User: The target is an HxlR family transcriptional regulator from Actinomycetes: MTNDRVGPEPGPSQALVSDVFARDCTSRGAFEGVTSKWASLALLALAEGGYRFNALRRRVEGVSEKMLSQTLQHLERDGMVSRRVLTAIPPRVEYSLTPLGARVAEHLRGLADLLQASTREVERARDAYRRDEG
The starting design is a 93-residue minibinder: GDEEVEEIFEEVDQYRDGDDYDDVNVSKEDWSRIGDALENGDVEEAFRLLESLMDPKTAAMVLQDAYLYFKENDNKIAMATILKLLKLFLKKL

The predicted pose of the binder on its target:
């Protein structure tokens, strides 16, 4: 909270600052990874507990097997999701949040809670937009 | 990309009506024999075991999930074996 940084740009001594607006920055890649459509929902679902793949796919309504697989692989690469093999044959694999993934999911839950509590405001804005368009 | 794999997976997805094989009464030893056959590239033995132990839909589900597992472990022999088996079981559906 007490970041008192004021001014238009970071100083030169902060040249290696992680920056989500910088395309080549690791934090930009991670930010994009966790805010994508299926990733955000998968992270929120995994905050409920560990999931096997198809149970997670059912929990995240509308996601295809292919999209969820790609999403989980990216989240695992970025250290957000842990993949645990319970048995190889039959294949029983469980996904869960890492400590970092859990912290990200907490922030995503805050966003989801805000939006869920704001549905009346969103509907009013959408109605106003349609009336002004028409 | 890997057009054949995508087609096979989409076809399995059409028959897939669950996410678990808890109803399959297969011993730990028979699961181990299936796994060994897959890793050895032994399509005939794996097909015989799977056909004798479960219905074709369940076999396809197990094989699809096993492909994903072996892909993560870069086991190309098992992956190729599984694709051949998937084609065989899809013909039975």
């Amino acid at each position: 909270m007490t970041n008192d940084r004021v001014g238009p740009e970071p100083g030169p001594s902060q040249a290696l600052v992680s920056d989500v607006f910088a395309r080549d920055c690791t934090s930009r890649g991670a930010f994009e990874g966790v805010t994508s459509k299926w990733a955000s929902l998968a992270l929120l679902a995994l905050a409920e507990g560990g999931y096997r793949f198809n149970a997670l796919r059912r929990r995240v309504e509308g996601v295809s097997e292919k999209m969820l697989s790609q999403t989980l692989q990216h989240l695992e690469r970025d250290g957000m999701v842990s993949r645990r093999v319970l048995t190889a044959i039959p294949p029983r694999v469980e996904y869960s949040l890492t400590p970092l993934g859990a912290r990200v999911a907490e922030h995503l839950r805050g966003l989801a809670d805000l939006l869920q509590a704001s549905t009346r405001e969103v509907e009013r804005a959408r109605d106003a937009y349609r009336r002004d368009e028409g | 990309g890997d057009e054949e794999v995508e087609e096979i997976f989409e076809e399995v997805d059409q028959y897939r009506d669950g996410d678990d094989y808890d109803d399959v009464n297969v011993s730990k030893e028979d699961w181990s024999r299936i796994g060994d056959a897959l890793e050895n590239g032994d399509v005939e033995e794996a097909f015989r075991l799977l056909e004798s132990l479960m219905d074709p839909k369940t076999a396809a589900m197990v094989l699809q999930d096993a492909y994903l597992y072996f892909k993560e472990n870069d086991n190309k022999i098992a992956m190729a074996t599984i694709l051949k088996l998937l084609k065989l079981f899809l013909k039975k559906l």
What is the site like?

Model: It spans target helices (F53, N54, R57, R58, E65, K66, S69), strands (R83, V85, R92, V93, Y95) and loops (R52, S64, I89, P90, P91). Every structure here, and every gain, loss or tie, is a computational estimate rather than a measurement. Each variant is built on the running best, initially the starting design, and replaces it only if it fares better.

User: Imagine a binder differing from the start only by W31→M and V62→F. How would its affinity compare?

Model: Its predicted affinity is lower. These positions lie in the binder's helices 2 and 4, but neither version settles into a reliable pose, so contacts cannot explain the drop.

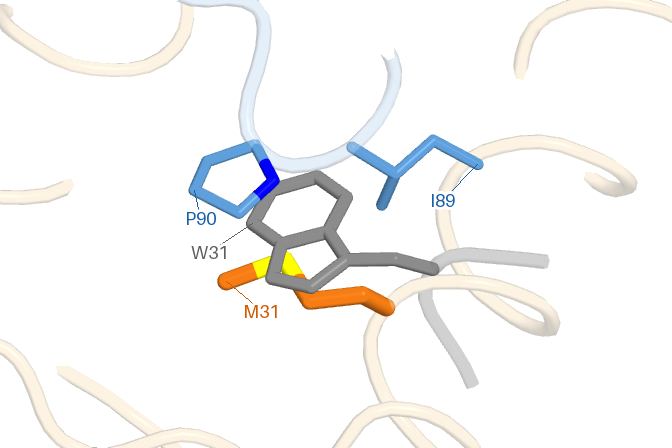
W31→M near target I89 and P90, with the old side chain gray, the new one orange and target residues blue. Dashes in these pictures mark polar contacts in a single prediction; only those that persist from model to model count as bonds in the text.

User: After R16→Y and L68→I, does the binder bind more or less avidly?

Model: Far more avidly, the predictions say, and this becomes the running best. A credible pose emerges, with loop residue Y16 against target R58 and I68, in helix 4, against target F53 and E65. Removing a positive charge near R58 may relieve repulsion, and isoleucine may fit neatly beside the aromatic ring, but their contributions cannot be separated.

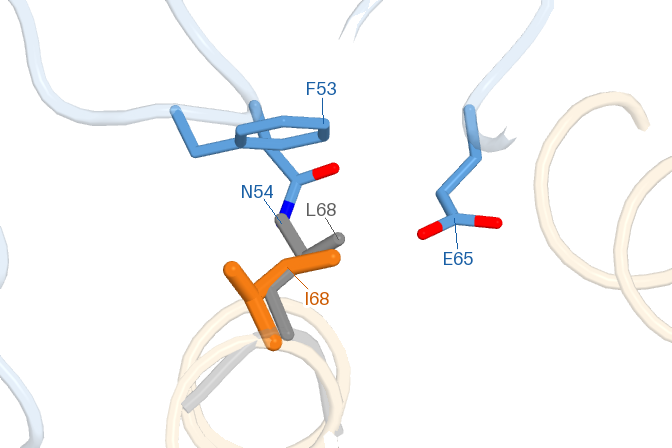
L68→I by target F53, N54 and E65, with the old binder laid onto the new pose.

User: Are E6→Q and E72→N harmful or helpful?

Model: Neither, by prediction. In helix 1, Q6 preserves the glutamate's contact with target S64 and its hydrogen bond to the target E65 backbone. In helix 4, N72 gives up a salt bridge to target R83 and a hydrogen bond to target Y95, merely grazing both. Neither binder charge seems essential.

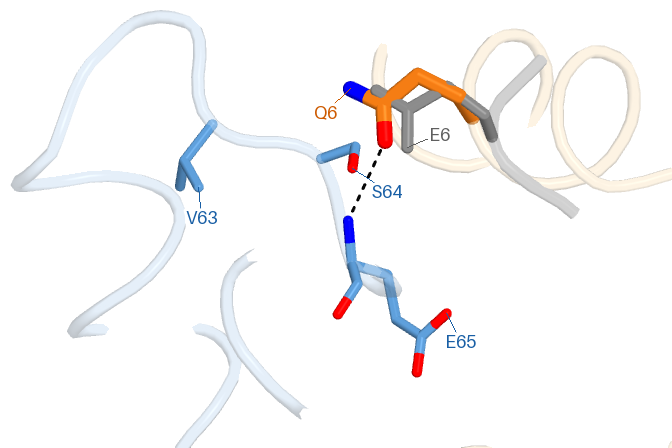
E6→Q beside target V63, S64 and E65.

User: Would you expect Y16→K and A66→N to help the binder engage the target?

Model: No, they are expected to hinder it severely. K16 still lies against target R58, but brings like charges together, a plausible cause. In helix 4, N66 touches target P91 as alanine does, while binder Y69 loses target A88, so the asparagine may share the blame.

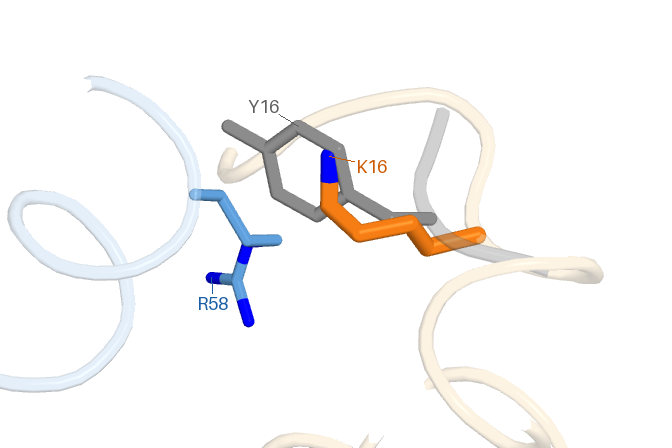
Y16→K next to target R58.

User: Are Y21→V and D65→Q likely to strengthen binding?

Model: No, predicted binding is much weaker, and the pose becomes uncertain. In the running best, loop residue Y21 only brushes target R52, P90 and P91. D65, in helix 4, forms a salt bridge with target R52, hydrogen-bonds to N54 and rests against P91. Neutral glutamine cannot supply that bridge, which may matter, though the tyrosine is gone too.

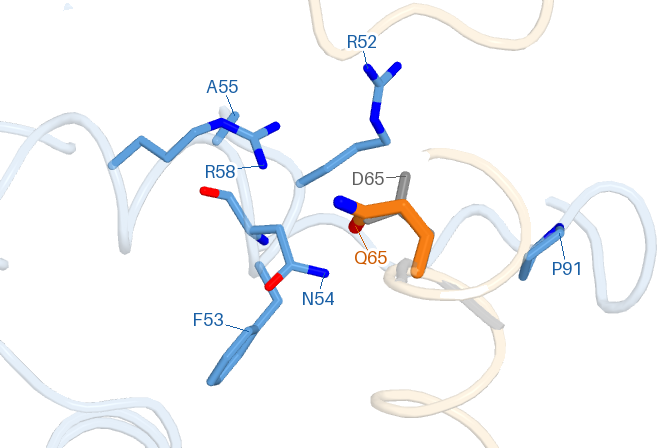
D65→Q near target R52, N54 and P91, with the variant laid onto the earlier design's pose.

User: Explain whether the variant with F9→S and D13→E gains or loses affinity.

Model: It loses a great deal of predicted affinity. Both positions are in helix 1. F9 lies against target R57, which little serine hardly reaches, while E13 retains the aspartate's salt bridges to target R57 and R58. The binder gains contacts along target I89 to P91, but its D2 loses a salt bridge to target K66. Either the missing ring or the longer acid could be shifting the fit.

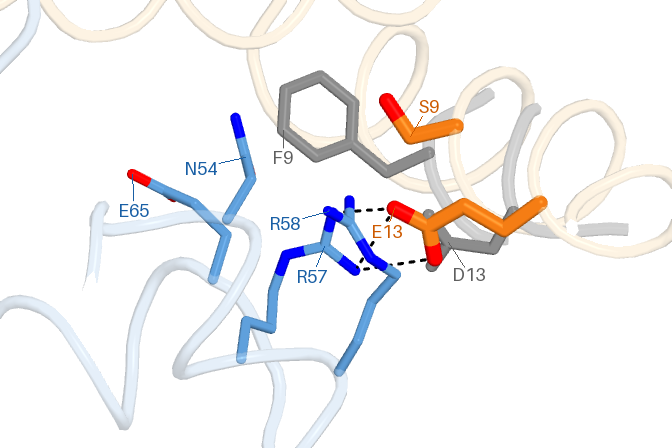
D13→E and F9→S near target N54, R57, R58 and E65.

User: Imagine only D22→Y and I68→R are changed. How would affinity compare with the running best?

Model: Computed affinity is far lower. Loop residue 22 loses its salt bridge to target R92. R68 keeps contact with target F53, and adds a hydrogen bond to N54 and a salt bridge to E65. However, binder D65 loses its hydrogen bond to target N54, and binder Q64 its bond to target R58. The long arginine may disrupt its neighbours' network.

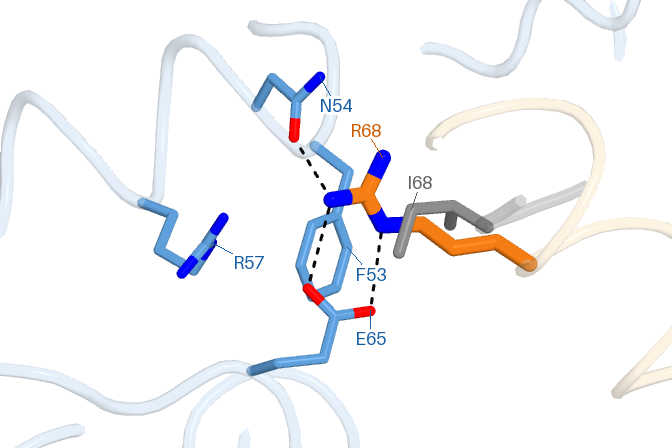
I68→R among target F53, N54, R57 and E65.

User: After D19→G and Y21→R, is binding more or less avid?

Model: Less avid, as modelled. In this binder loop, G19 abandons the salt bridge to target R52, and R21 skims only R52, without the tyrosine's light contact with target P90 and P91. Trading an acid for a base beside a target arginine plausibly hurts, though neither substitution is isolated.

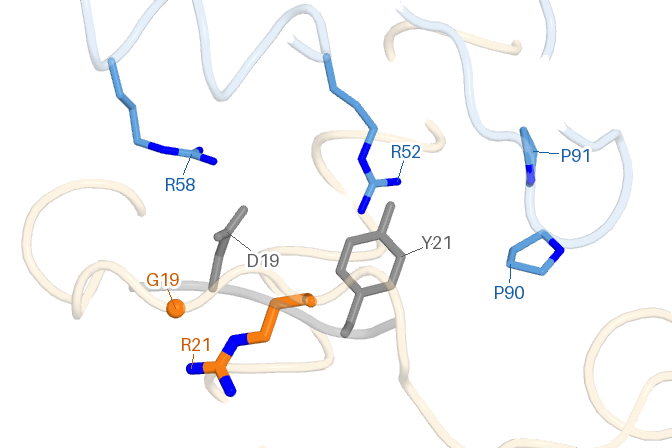
Y21→R and D19→G near target R52, R58, P90 and P91.

User: Are E6→L and I68→W harmful or helpful?

Model: They are predicted to be very harmful. L6 loses the hydrogen bond to the target E65 backbone, while W68 touches target F53 and S69 instead of F53 and E65. Binder D2 and F9 also lose their holds on target K66 and R57. Perhaps the bulky ring pries helix 1 away, although leucine could contribute.

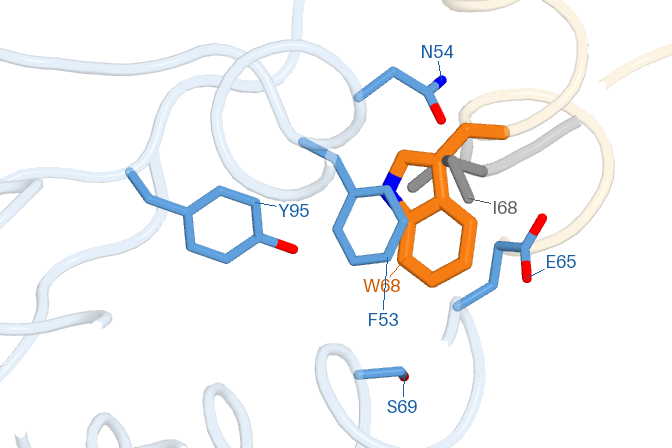
I68→W among target F53, N54, E65, S69 and Y95.

User: Would you expect D19→P to help engagement?

Model: No, modelled engagement is about the same. Proline makes no lasting target contact, so the salt bridge to target R52 disappears, as does the one between binder D22 and target R92. Binder Y69 gains contact with target V85. These loop bridges appear dispensable, which casts more suspicion on Y21→R and I68→R in the earlier pairs.

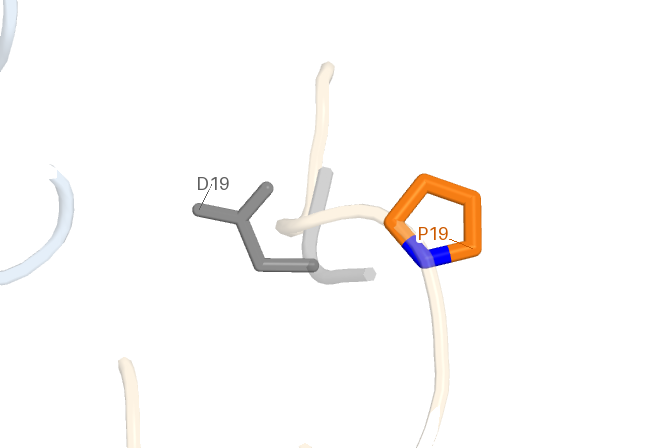
D19→P, with the old binder laid onto the new pose and no target residue close enough to draw.

User: Are D19→A and I68→D likely to strengthen binding?

Model: No, the predicted effect is neutral. A19 again forfeits the bridge to target R52. D68 sits against target F53 and Y95 and hydrogen-bonds to Y95, while binder E72 loses its own bond to that tyrosine. Position 68 apparently tolerates a compact polar residue, so size may matter more than hydrophobicity.

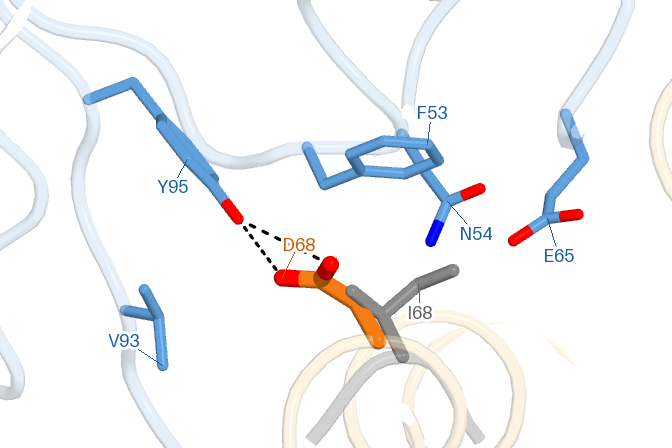
I68→D near target F53, N54, E65, V93 and Y95.

User: Explain whether the variant with D22→E and I68→W gains or loses affinity.

Model: It loses heavily in computed affinity. E22 keeps the charge but not the bridge to target R92. W68 spreads across target F53, S69, V93 and Y95, hydrogen-bonding to Y95, yet binder D2, Y69 and E72 all lose interactions. Both tryptophan variants fare badly, suggesting that its broader contact comes at the expense of overall fit.

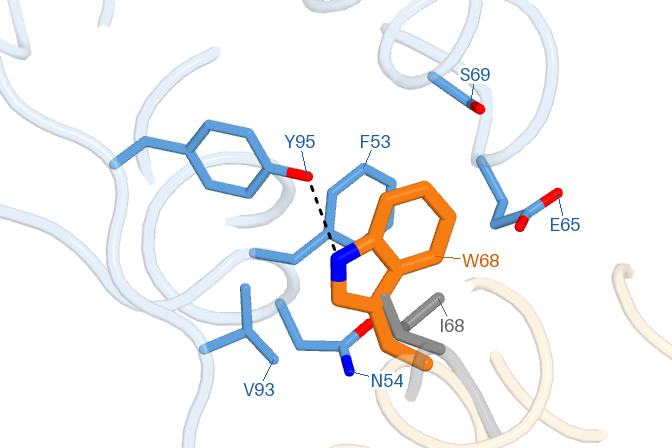
I68→W against target F53, S69, V93 and Y95.

User: Imagine a version differing only by E6→S and Y16→S. How would its affinity compare?

Model: Predicted affinity is comparable. S6 loses the backbone hydrogen bond and only grazes target S64 and E65, and S16 scarcely reaches target R58. Since serine is tolerated at 16, avoiding positive charge there probably matters more than having a ring.

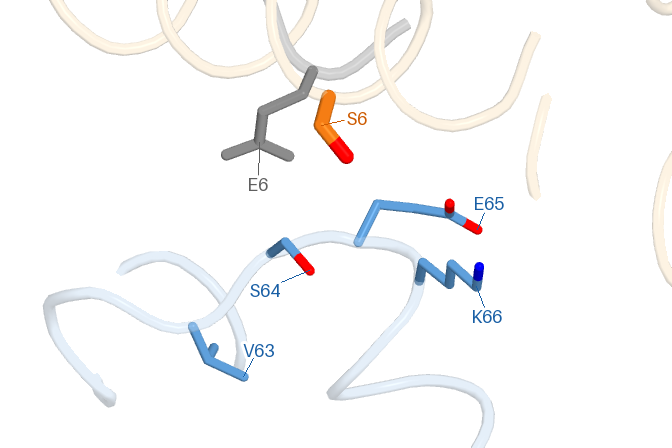
E6→S beside target V63, S64, E65 and K66.

User: After A66→P and I68→F, is binding more or less avid?

Model: Much less avid in the prediction, and the pose changes. P66 meets target A88 and I89 as well as P91, while F68 loses the isoleucine's hold on target F53 and E65 and finds no stable partner. Proline may distort helix 4, and phenylalanine may be too bulky.

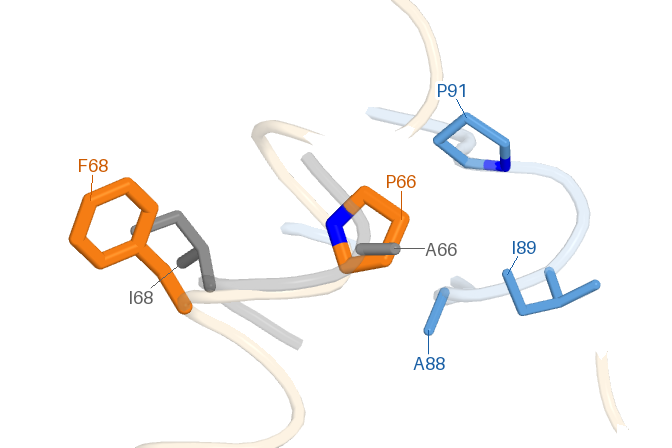
A66→P and I68→F with target A88, I89 and P91, the old binder laid onto the new pose.

User: Are D65→S and A66→T harmful or helpful?

Model: Harmful, according to the predictions. S65 loses the salt bridge to target R52 and the hydrogen bond to N54, while T66 keeps the alanine's contact with target P91. This again hints that binder D65 is an anchor, although threonine could also suit the helix less well.

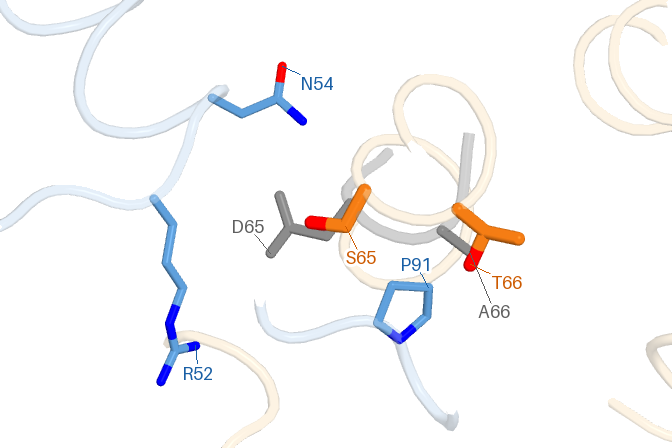
D65→S and A66→T near target R52, N54 and P91.

User: Would you expect D20→F and Y69→F to help engagement?

Model: Yes, they are predicted to help, and this becomes the running best. Loop residue D20 has no steady partner, whereas F20 lies against target R52. In helix 4, F69 trades the tyrosine's contact with target A88 for V85 and P91, a nonpolar patch that may favor a ring without a hydroxyl. Binder Y21 also settles against target P90, while D22 loses its bridge to target R92. Either substitution could drive the gain.

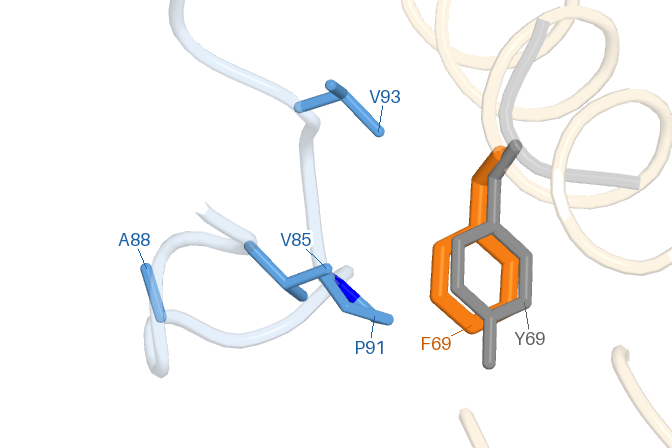
Y69→F among target V85, A88, P91 and V93.

User: Are D13→E and Y21→R likely to strengthen binding?

Model: No, they are predicted to weaken it greatly. E13 keeps the bridges to target R57 and R58, but R21 loses the tyrosine's seat against target R52, P90 and R92, plausibly repelled by those arginines. Still, both variants containing E13 fare very badly, so its extra length may matter too.

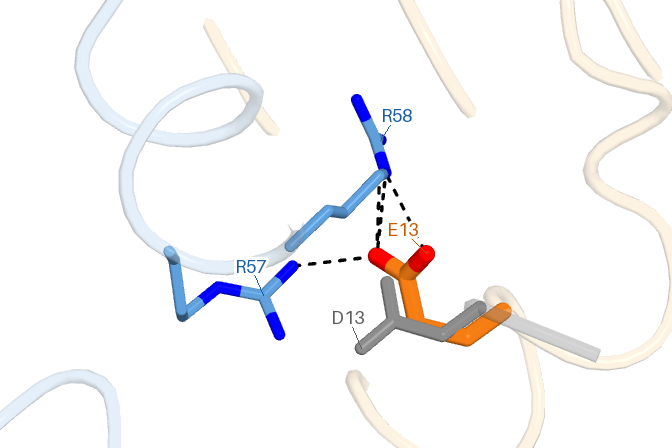
D13→E facing target R57 and R58.

User: Explain whether the E72→I variant gains or loses affinity.

Model: It gains predicted affinity and becomes the running best. Isoleucine gives up the salt bridge to target R83 but still rests against that residue, and it adds contact with target V93. This lone substitution suggests that nonpolar packing here outweighs the charge pair, consistent with asparagine bringing no gain.

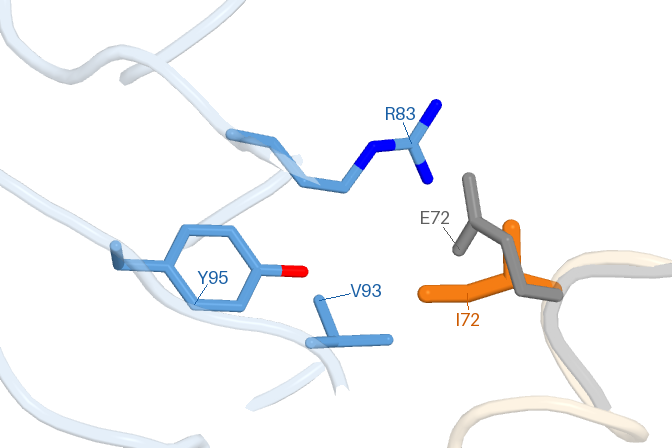
E72→I beside target R83, V93 and Y95.

User: Which design is best overall?

Model: The one carrying R16→Y, D20→F, L68→I, Y69→F and E72→I: GDEEVEEIFEEVDQYYDGDFYDDVNVSKEDWSRIGDALENGDVEEAFRLLESLMDPKTAAMVLQDAYIFFKINDNKIAMATILKLLKLFLKKL
Its predicted binding is far better than the start's, and its interface is confidently modelled.

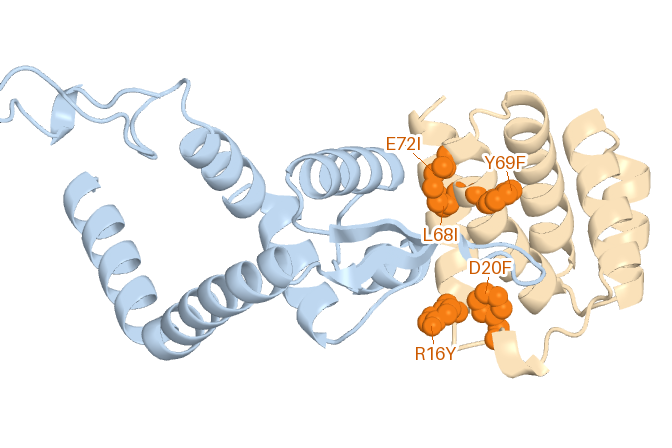
The final complex, with the target pale blue, the binder pale orange and side chains that differ from the start as orange spheres.

User: What does this target want from a binder?

Model: The predictions favor nonpolar side chains along helix 4: I68 against target F53 and V93, F69 against V85 and P91, and I72 against R83 and V93. Beside them, binder D65 pairs with target R52 and N54, and binder Q64 bonds to target N54 and R58. Helix 1 offers F9 to target R57 and a short acid, D13, to R57 and R58. Binder Y21, W31 and V62 cover the target loop around P90, while binder D2 and K71 form salt bridges with target K66 and E65 respectively.

Binder positions 6 and 19 look tolerant, and F20 makes no steady contact in the final model. The predictions discourage positive charge at 16 and 21, large side chains at 68, and replacing D65 or A66, although these warnings all rest on paired substitutions. Overall, they favor a close fit and compatible charges over simply adding salt bridges.